# Fitting a helical minibinder to FliW

This site on the bacterial flagellar assembly factor FliW poses a problem of mixed chemistry. An acidic loop, rich in carboxylates and backbone carbonyls, lies beside a patch of aliphatic and aromatic side chains. A binder has to offer polar partners to the first and a closely fitting nonpolar surface to the second.

The target sequence: MKLVSRQFGEVDYVEENILHFSAGLIGFETFQRYLLINSDEEIFYWLVSVDEPEIVFPIFPVKLLQSEYPAVENSEEFAIVRLAKEPSDITVNLKAPLYVNMQEKKGFQKILDSDIFPIDYKLFIQEEG

The starting design, a 74-residue minibinder: SLQARVKRLQRRVEAGASPEEIEEMLEEADELLEEAEEEIEEAEESGDEARLYILKMMKGLLFILRRVLRRMRQ

Co-folded model of the target and the binder:
């Protein structure tokens, strides 16, 4: 099977590559079938709708940003990235993560109960030395 | 490429590191940061705005990875 998009060109995949978000993503609930693209030449992971390939979400692993974060068994946590004109203005949504079970090829998005997680966490905070 | 090397370091950090690997990975992160700084200077001189954007993101990612590794060392 082939996915064709302006961003990724032609991407070959098999049914076993498809991640199933049965409830969809917030604001995109009718799109449930996604590919996760993670190449050596990309900074972000990309979640791409197979049914509408122009619908894409850059995502970033939360475990690189938070040492303690609400976990789901056998799942990895990703935050949706909000791109910006300047790299320093790029943010990630820590309030509404994606939980992805890579073995079962299932995922879901959850709005966390805690108020300590912002929707606009600055991804690239420069280190002070 | 620099991007590919940074991404591979990221994957090693995501997979977890043994105590023996952490110091090696911290040295690699520092080397990649130096290379990123050199490439940023080149991109600024040449006016390559697209490349400069990517390099600044790579630098930011390396700071994240180094912070994670330092936490794991403790």
């Amino acid at each position: 099977m082939k996915l064709v998009s302006r961003q990724f060109g032609e991407v070959d995949y098999v049914e076993e590559n498809i991640l199933h978000f049965s409830a969809g993503l917030i604001g995109f609930e009718t799109f449930q079938r996604y590919l996760l693209i993670n190449s050596d030449e990309e900074i972000f992971y990309w979640l791409v709708s197979v049914d509408e390939p122009e619908i894409v979400f850059p995502i970033f692993p939360v475990k690189l940003l938070q040492s303690e974060y609400p976990a789901v068994e056998n799942s990895e946590e990703f935050a949706i990235v909000r791109l910006a004109k300047e790299p320093s203005d790029i943010t990630v949504n820590l309030k509404a993560p994606l939980y992805v079970n890579m073995q079962e090829k299932k995922g879901f998005q959850k709005i966390l109960d805690s108020d300590i997680f912002p929707i606009d966490y600055k991804l690239f905070i420069q280190e002070e030395g | 490429s620099l991007q590919a090397r940074v991404k591979r370091l990221q994957r090693r950090v995501e997979a977890g590191a043994s105590p023996e690997e952490i110091e090696e990975m911290l040295e690699e992160a520092d080397e990649l940061l130096e290379e990123a700084e050199e490439e940023i200077e080149e991109a600024e001189e040449s006016g390559d705005e697209a490349r400069l954007y990517i390099l600044k993101m790579m630098k930011g990612l390396l700071f994240i990875l180094r912070r994670v590794l330092r936490r794991m060392r403790q």

All structures and effects on binding described here are computed predictions, not measurements.

Binder helix 1 runs from the target's acidic loop, around D40, to target L64. Helix 3 covers the hydrophobic patch of target I43, F60, L64 and F124, reaching target P87 on one side and E127 on the other. Each trial mutates the working design, the best binder so far. Target residues are always labelled as such, and all others belong to the binder.

## The acidic loop and the hydrophobic patch

Trial 1 combines R11M, G60V, I64V and R71Q. R11 forms a salt bridge with target D40 and a hydrogen bond to the backbone of target N38. G60 grazes target F124, I64 nestles in the hydrophobic patch, and R71 rests on target S67. The variant ranks far worse and cannot be placed reliably on FliW. Losing the salt bridge or crowding position 60 could be responsible, but the effects cannot be separated.

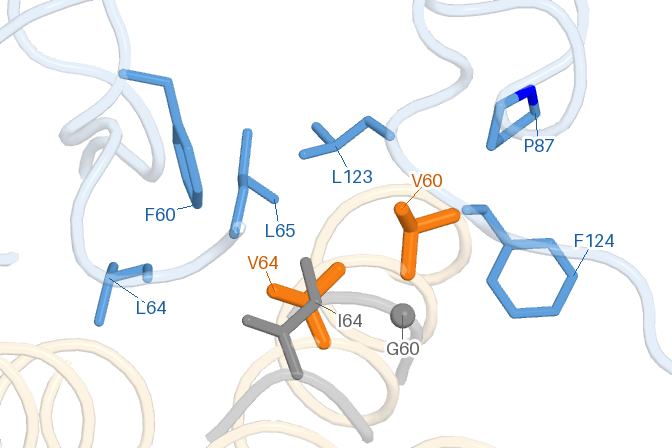
I64V and G60V near target F60, L64 and F124, with old side chains gray, new ones orange and target residues blue. These views use one predicted model apiece and draw its polar contacts as dashes; a bond that most other predictions lack is treated as absent in the text.

Trial 2 makes Q3M, L61Y, R66Y and R67E. L61 lies against target I43 and F60, and R66 pairs with target E127. Q3 only brushes the acidic loop, as R67 does target I125 and E127. This design also ranks far worse, and its position is uncertain. Plausibly, tyrosine fits poorly at 61, or target E127 disfavors the loss of nearby positive charge.

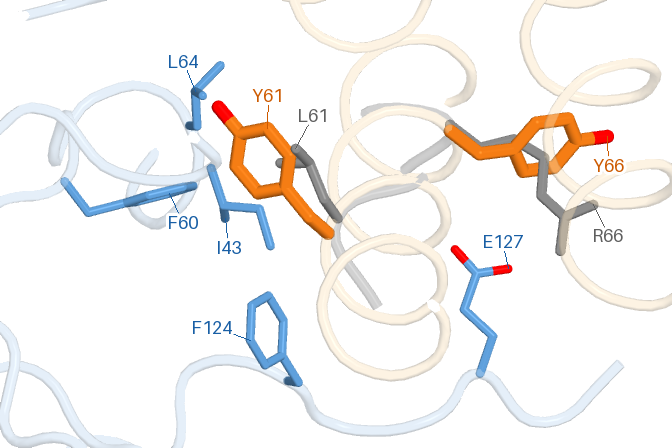
L61Y and R66Y, overlaid on the working design's pose, with target I43, F60 and E127.

Trial 3 introduces Q3K, K7L, L61V and L65Q. Q3 borders the acidic loop, where K7 hydrogen-bonds to target N38 and the backbone of target E42. L61 meets target I43 and F60, and L65 meets target L64. The result ranks worse. K3 gains a hydrogen bond to the backbone of target E41, but L7 lies along the loop without bonding to it. V61 trades target F60 for F124, and Q65 loses steady contact. These losses probably outweigh the gains.

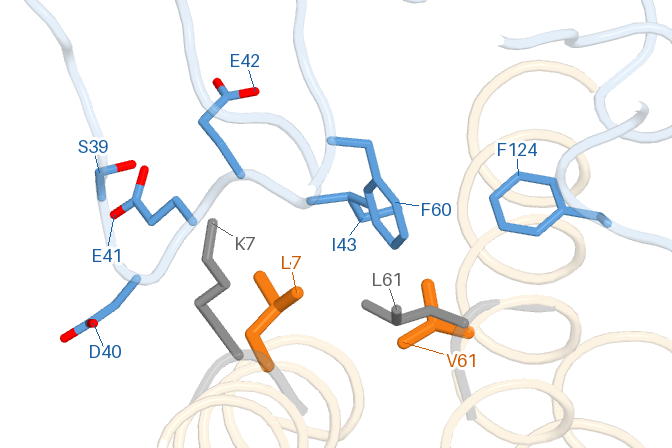
K7L and L61V with target S39 to I43, F60 and F124.

Trial 4 tests Q3K, K7R, E31R and V68A. Q3 and K7 face the acidic loop as before, E31 on helix 2 makes no lasting target contact, and V68 touches target L64. The variant ranks far better and becomes the working design, with all four mutations kept.

K3 again bonds to the backbone of target E41. R7 retains lysine's hydrogen bonds and adds one to the backbone of target S39, and both new side chains reach target I43. Arginine's broad, charged guanidinium group seems well suited to a loop full of acceptors. A68 largely withdraws from target L64, while V13 now touches that residue and R71 bonds to its backbone, so the smaller side chain may let the helices settle differently. No single mutation can take the credit.

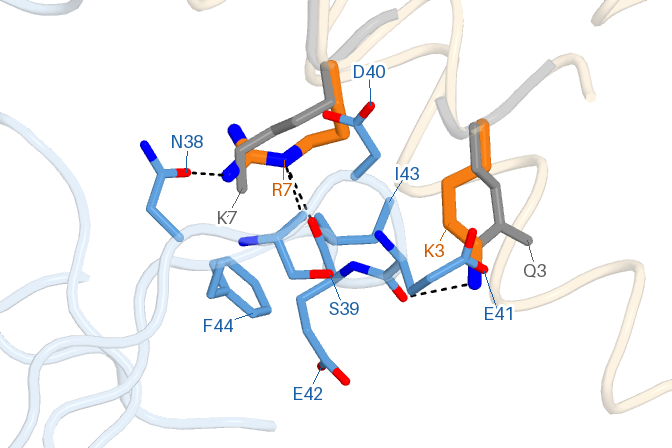
K7R and Q3K beside target residues N38 to F44.

## The flanks of the patch

Trial 5 brings together R7H, Q10M, Y53K and L65H. R7 bonds to the acidic loop, and Q10 and L65 both contact target L64. Y53 lies along target K85, E86 and P87 and hydrogen-bonds to the backbone of target A84. The design ranks far worse, with no dependable model of the complex. Disturbing three parts of the interface at once may leave too little to hold it in place.

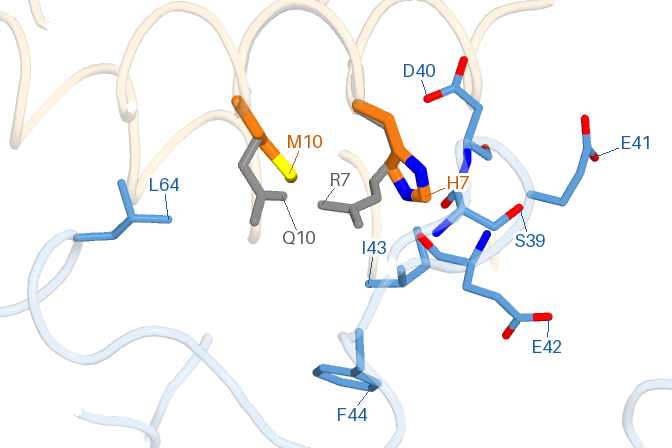
R7H and Q10M, overlaid on the working design's pose, with target S39 to F44 and L64.

Trial 6 changes just two of those positions, with Q10N beside target L64 and Y53V on the target's A84 to P87 loop. It ranks far worse. The shorter N10 scarcely reaches target L64, and V53 keeps only target P87. Valine probably cannot cover the loop as a flat ring does, although Q10N may share the blame.

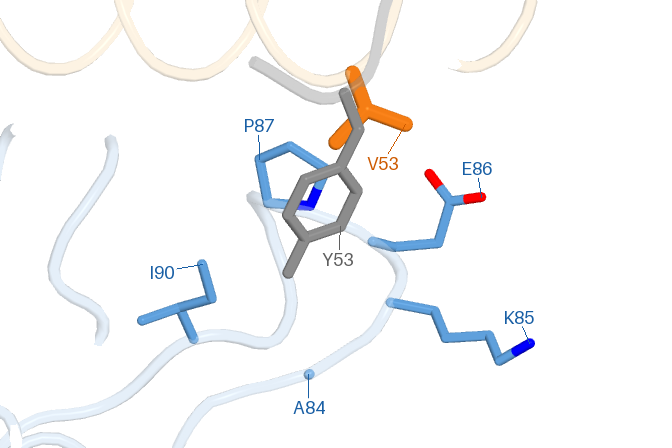
Y53V with target A84 to P87 and I90.

Trial 7 replaces four arginines through R8T, R11E, R67L and R71K. R11 pairs with target D40 and R71 bonds to the backbone of target L64, while R8 and R67 merely skim target D40 and I125, respectively. The variant ranks far worse. E11 now puts a negative charge next to target D40, and the other three new residues make no steady contact. Turning attraction into repulsion is the likeliest cause.

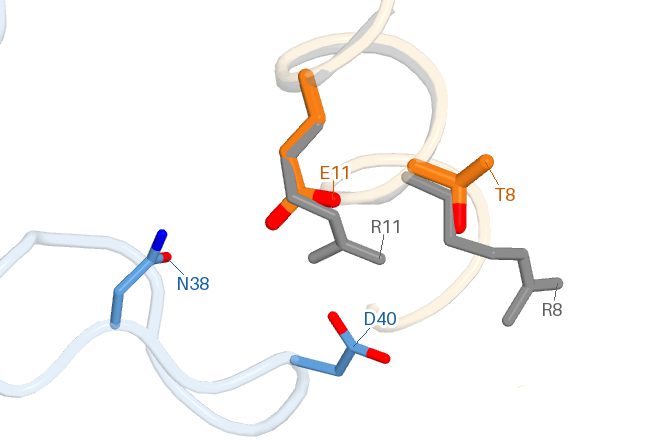
R11E and R8T near target N38 and D40.

Trial 8 pairs A4S with K56E. A4 is in marginal contact with target D40, and K56 leans on target P87. This design ranks better, and both mutations enter the working design. S4 lightly touches target D40 and E41, and E56 still leans on target P87. The contacts change too little to explain the gain.

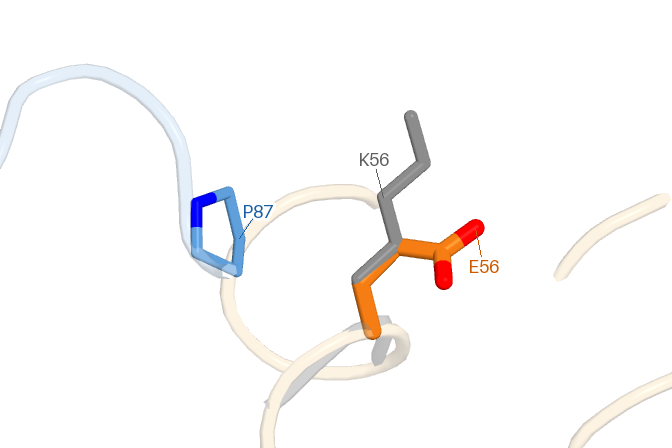
K56E beside target P87.

## The center of the patch and its neighboring loops

Trial 9 makes L61F and R67Y. L61 sits against target F60, and R67 is at the fringe of target I125 and E127. The pair ranks far worse. Y67 has no stable contact, yet F61 touches target I43, F44, F60 and F124. Touching more residues need not mean fitting better: the ring may crowd a space that suits leucine, and losing a positive charge near target E127 may add to the cost.

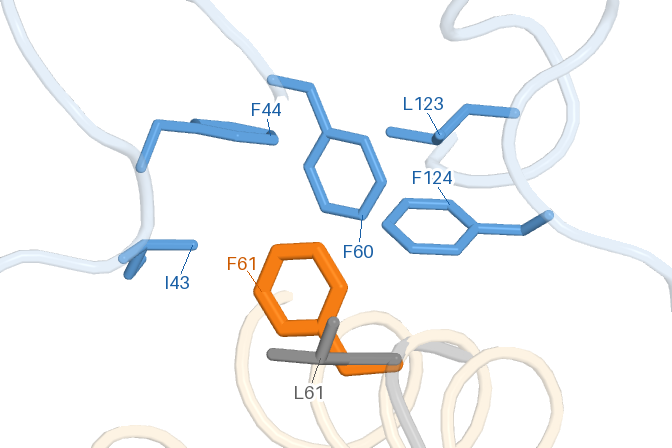
L61F among target I43, F44, F60 and F124.

Trial 10 combines Y53E, which replaces the ring along target K85 to P87, with L61I, which reshapes the side chain against target F60. It ranks worse. I61 contacts target I43, F60 and F124, but E53 hardly meets its loop, and nearby M57 loses target F44 and I90. The missing ring is a likely reason, as in trial 6.

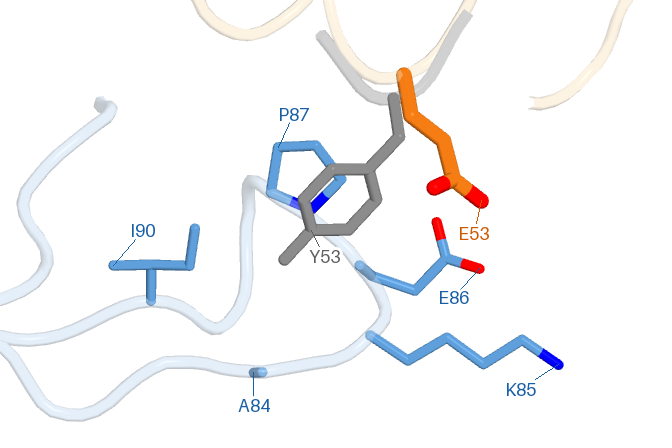
Y53E with target A84 to P87 and I90.

In trial 11, the mutations are R7L and A68W. R7 hydrogen-bonds to target N38 and the backbone of target E42, and A68 only grazes target L64. The design ranks far worse. L7 stays against the loop but makes neither bond. W68 reaches target L64, while Q10 and V13 lose it. Leucine's lack of a side-chain donor probably matters, as in trial 3, and the bulky tryptophan may displace helix 1.

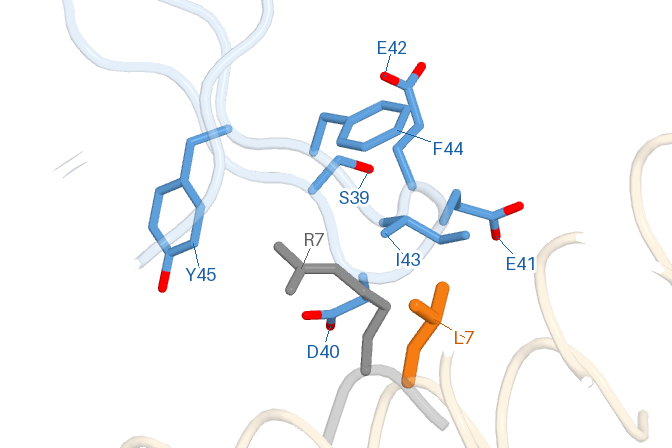
R7L alongside target S39 to Y45.

Trial 12 applies Q10N, R11I, E56A and A68V. Q10 touches target L64, with A68 at its margin. R11 engages target N38 and D40, and E56 contacts target P87. The variant ranks far worse and yields no trustworthy arrangement on FliW. This fits a need for the R11 salt bridge, though it does not isolate one.

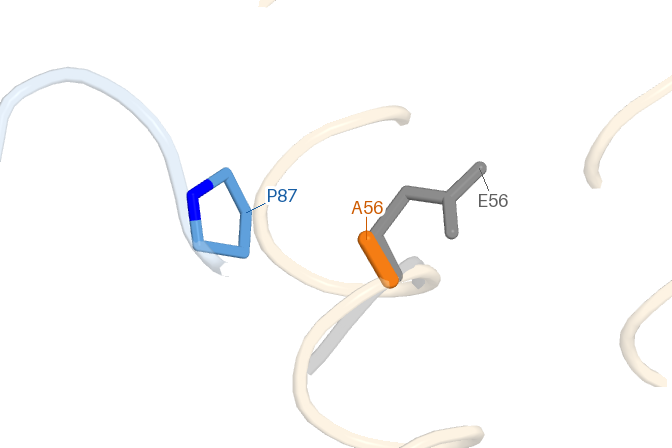
E56A, overlaid on the working design's pose, beside target P87.

## The face of helix 3

Trial 13 introduces V13A and I64E. V13 contacts target L64, and I64 is surrounded by target F60, L64, L65, L123 and F124. The result ranks far worse. A13 nearly loses its contact. E64 finds a hydrogen bond to the backbone of target I125 but keeps only target L123 among its former neighbors. That bond is unlikely to repay the lost packing and the cost of bringing a carboxylate into nonpolar surroundings.

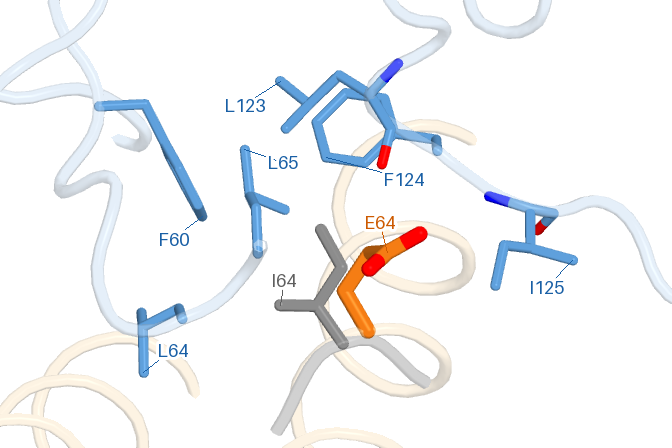
I64E with target F60, L64, L65 and L123 to I125.

Trial 14 tests K59Y, G60W, F63L and L65W. K59 has no steady partner, G60 just meets target F124, F63 lies against target E127, and L65 against target L64. The design ranks far worse, and its placement is unreliable. As with valine in trial 1, there may be too little room for a larger residue at position 60.

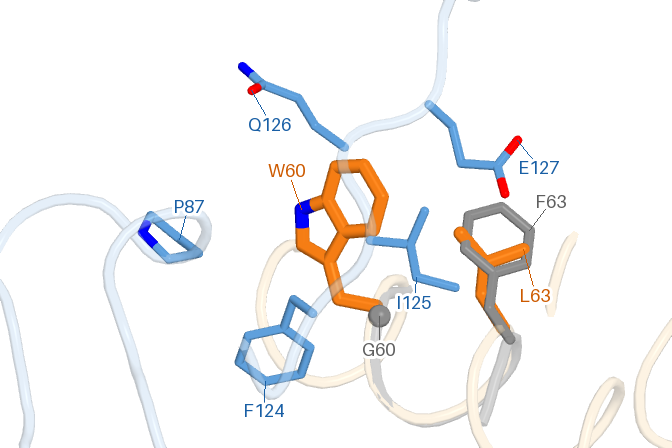
G60W and F63L near target P87 and F124 to E127.

Trial 15 makes R11L, Y53S, L61F and I64Y. The old residues supply the salt bridge to target D40, the ring beside target P87, and two aliphatic side chains against target F60. This variant ranks far worse, without a credible bound structure. All four positions make substantial contacts in the working design, so any of the mutations could contribute.

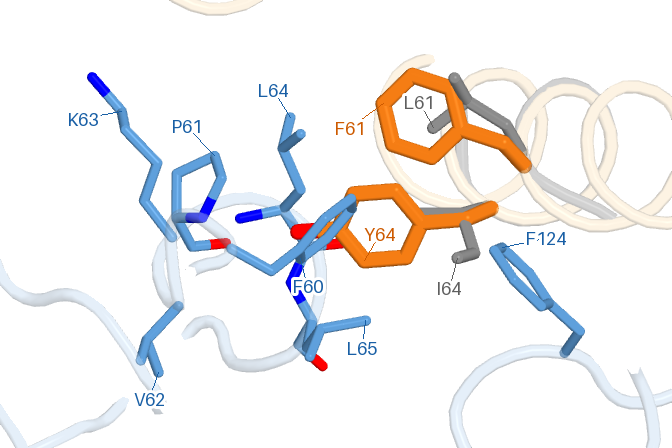
I64Y and L61F, overlaid on the working design's pose, with target F60 to L65 and F124.

Trial 16 pairs Y53F with M58S. Y53 covers target K85 to P87 and bonds to the backbone of target A84, while M58 now only skims target I43. The variant ranks about the same, and the working design is unchanged. F53 loses the hydrogen bond but keeps the other loop contacts, and S58 remains marginal. Taken with the other substitutions at 53, this suggests that the ring matters more than its hydroxyl.

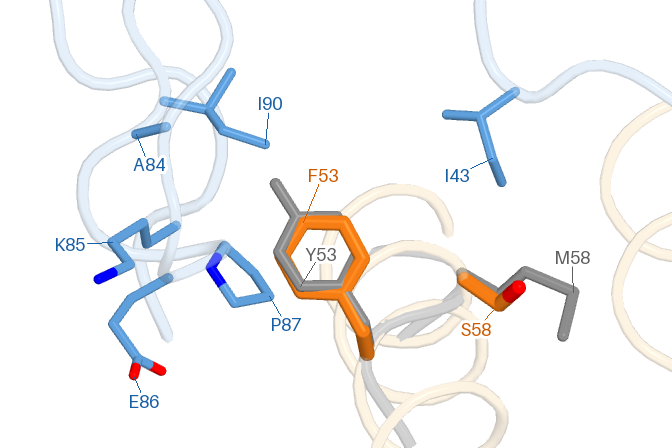
Y53F and M58S with target I43, A84 to P87 and I90.

Trial 17 combines K3R, F63Q, I64Y and R66K. K3 bonds to the backbone of target E41, I64 occupies the hydrophobic patch, and F63 and R66 both engage target E127. It ranks far worse, and no clear binding geometry emerges. Since K3R and R66K preserve charge, an oversized tyrosine at 64 is a natural suspect, perhaps together with the loss of the F63 ring.

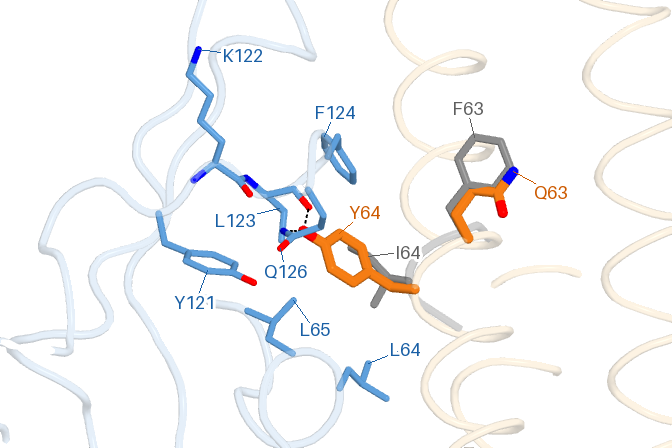
I64Y and F63Q near target L64, L65, L123, F124 and Q126.

## The whole interface

The best design overall comes from trial 8 and carries Q3K, A4S, K7R, E31R, K56E and V68A. It ranks far better than the start, and its interface is predicted with confidence.

Its sequence: SLKSRVRRLQRRVEAGASPEEIEEMLEEADRLLEEAEEEIEEAEESGDEARLYILEMMKGLLFILRRALRRMRQ

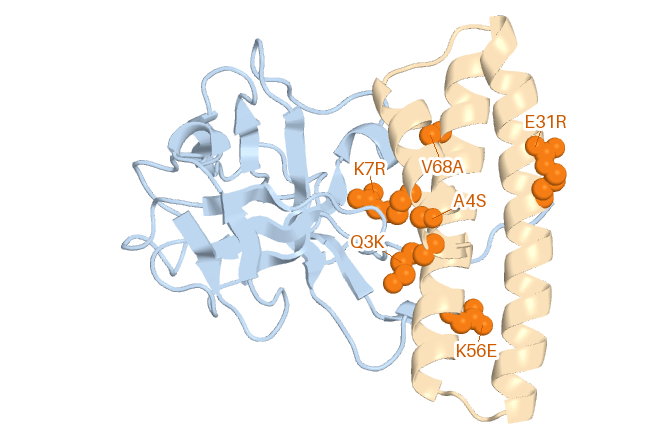
The final complex, with FliW pale blue, the binder pale orange and the side chains that differ from the start as orange spheres.

At the acidic loop, the predictions favor positively charged hydrogen-bond donors: K3 for the backbone of target E41, R7 for target N38 and the loop backbone, and R11 for target D40. Every variant that replaces R11, or puts leucine or histidine at 7, ranks lower. Further along helix 1, Q10, V13 and E14 gather around target L64, and E14 bonds to target Y45.

On helix 3, the predictions favor an aromatic ring at 53 and medium-sized aliphatic side chains, L61, I64 and L65, over the hydrophobic patch. The best design keeps small residues at 60 and 68, and meets target E127 with F63 and salt bridges from R66 and R70. M57 is modelled with broad hydrophobic contact, but like E14 and R70 it is never varied.

Because the mutations come in groups, these preferences remain inferences. They argue against negative charge facing target D40, polar side chains in the hydrophobic patch, a nonaromatic residue at 53, and bulky rings at 60, 61, 64, 65 or 68.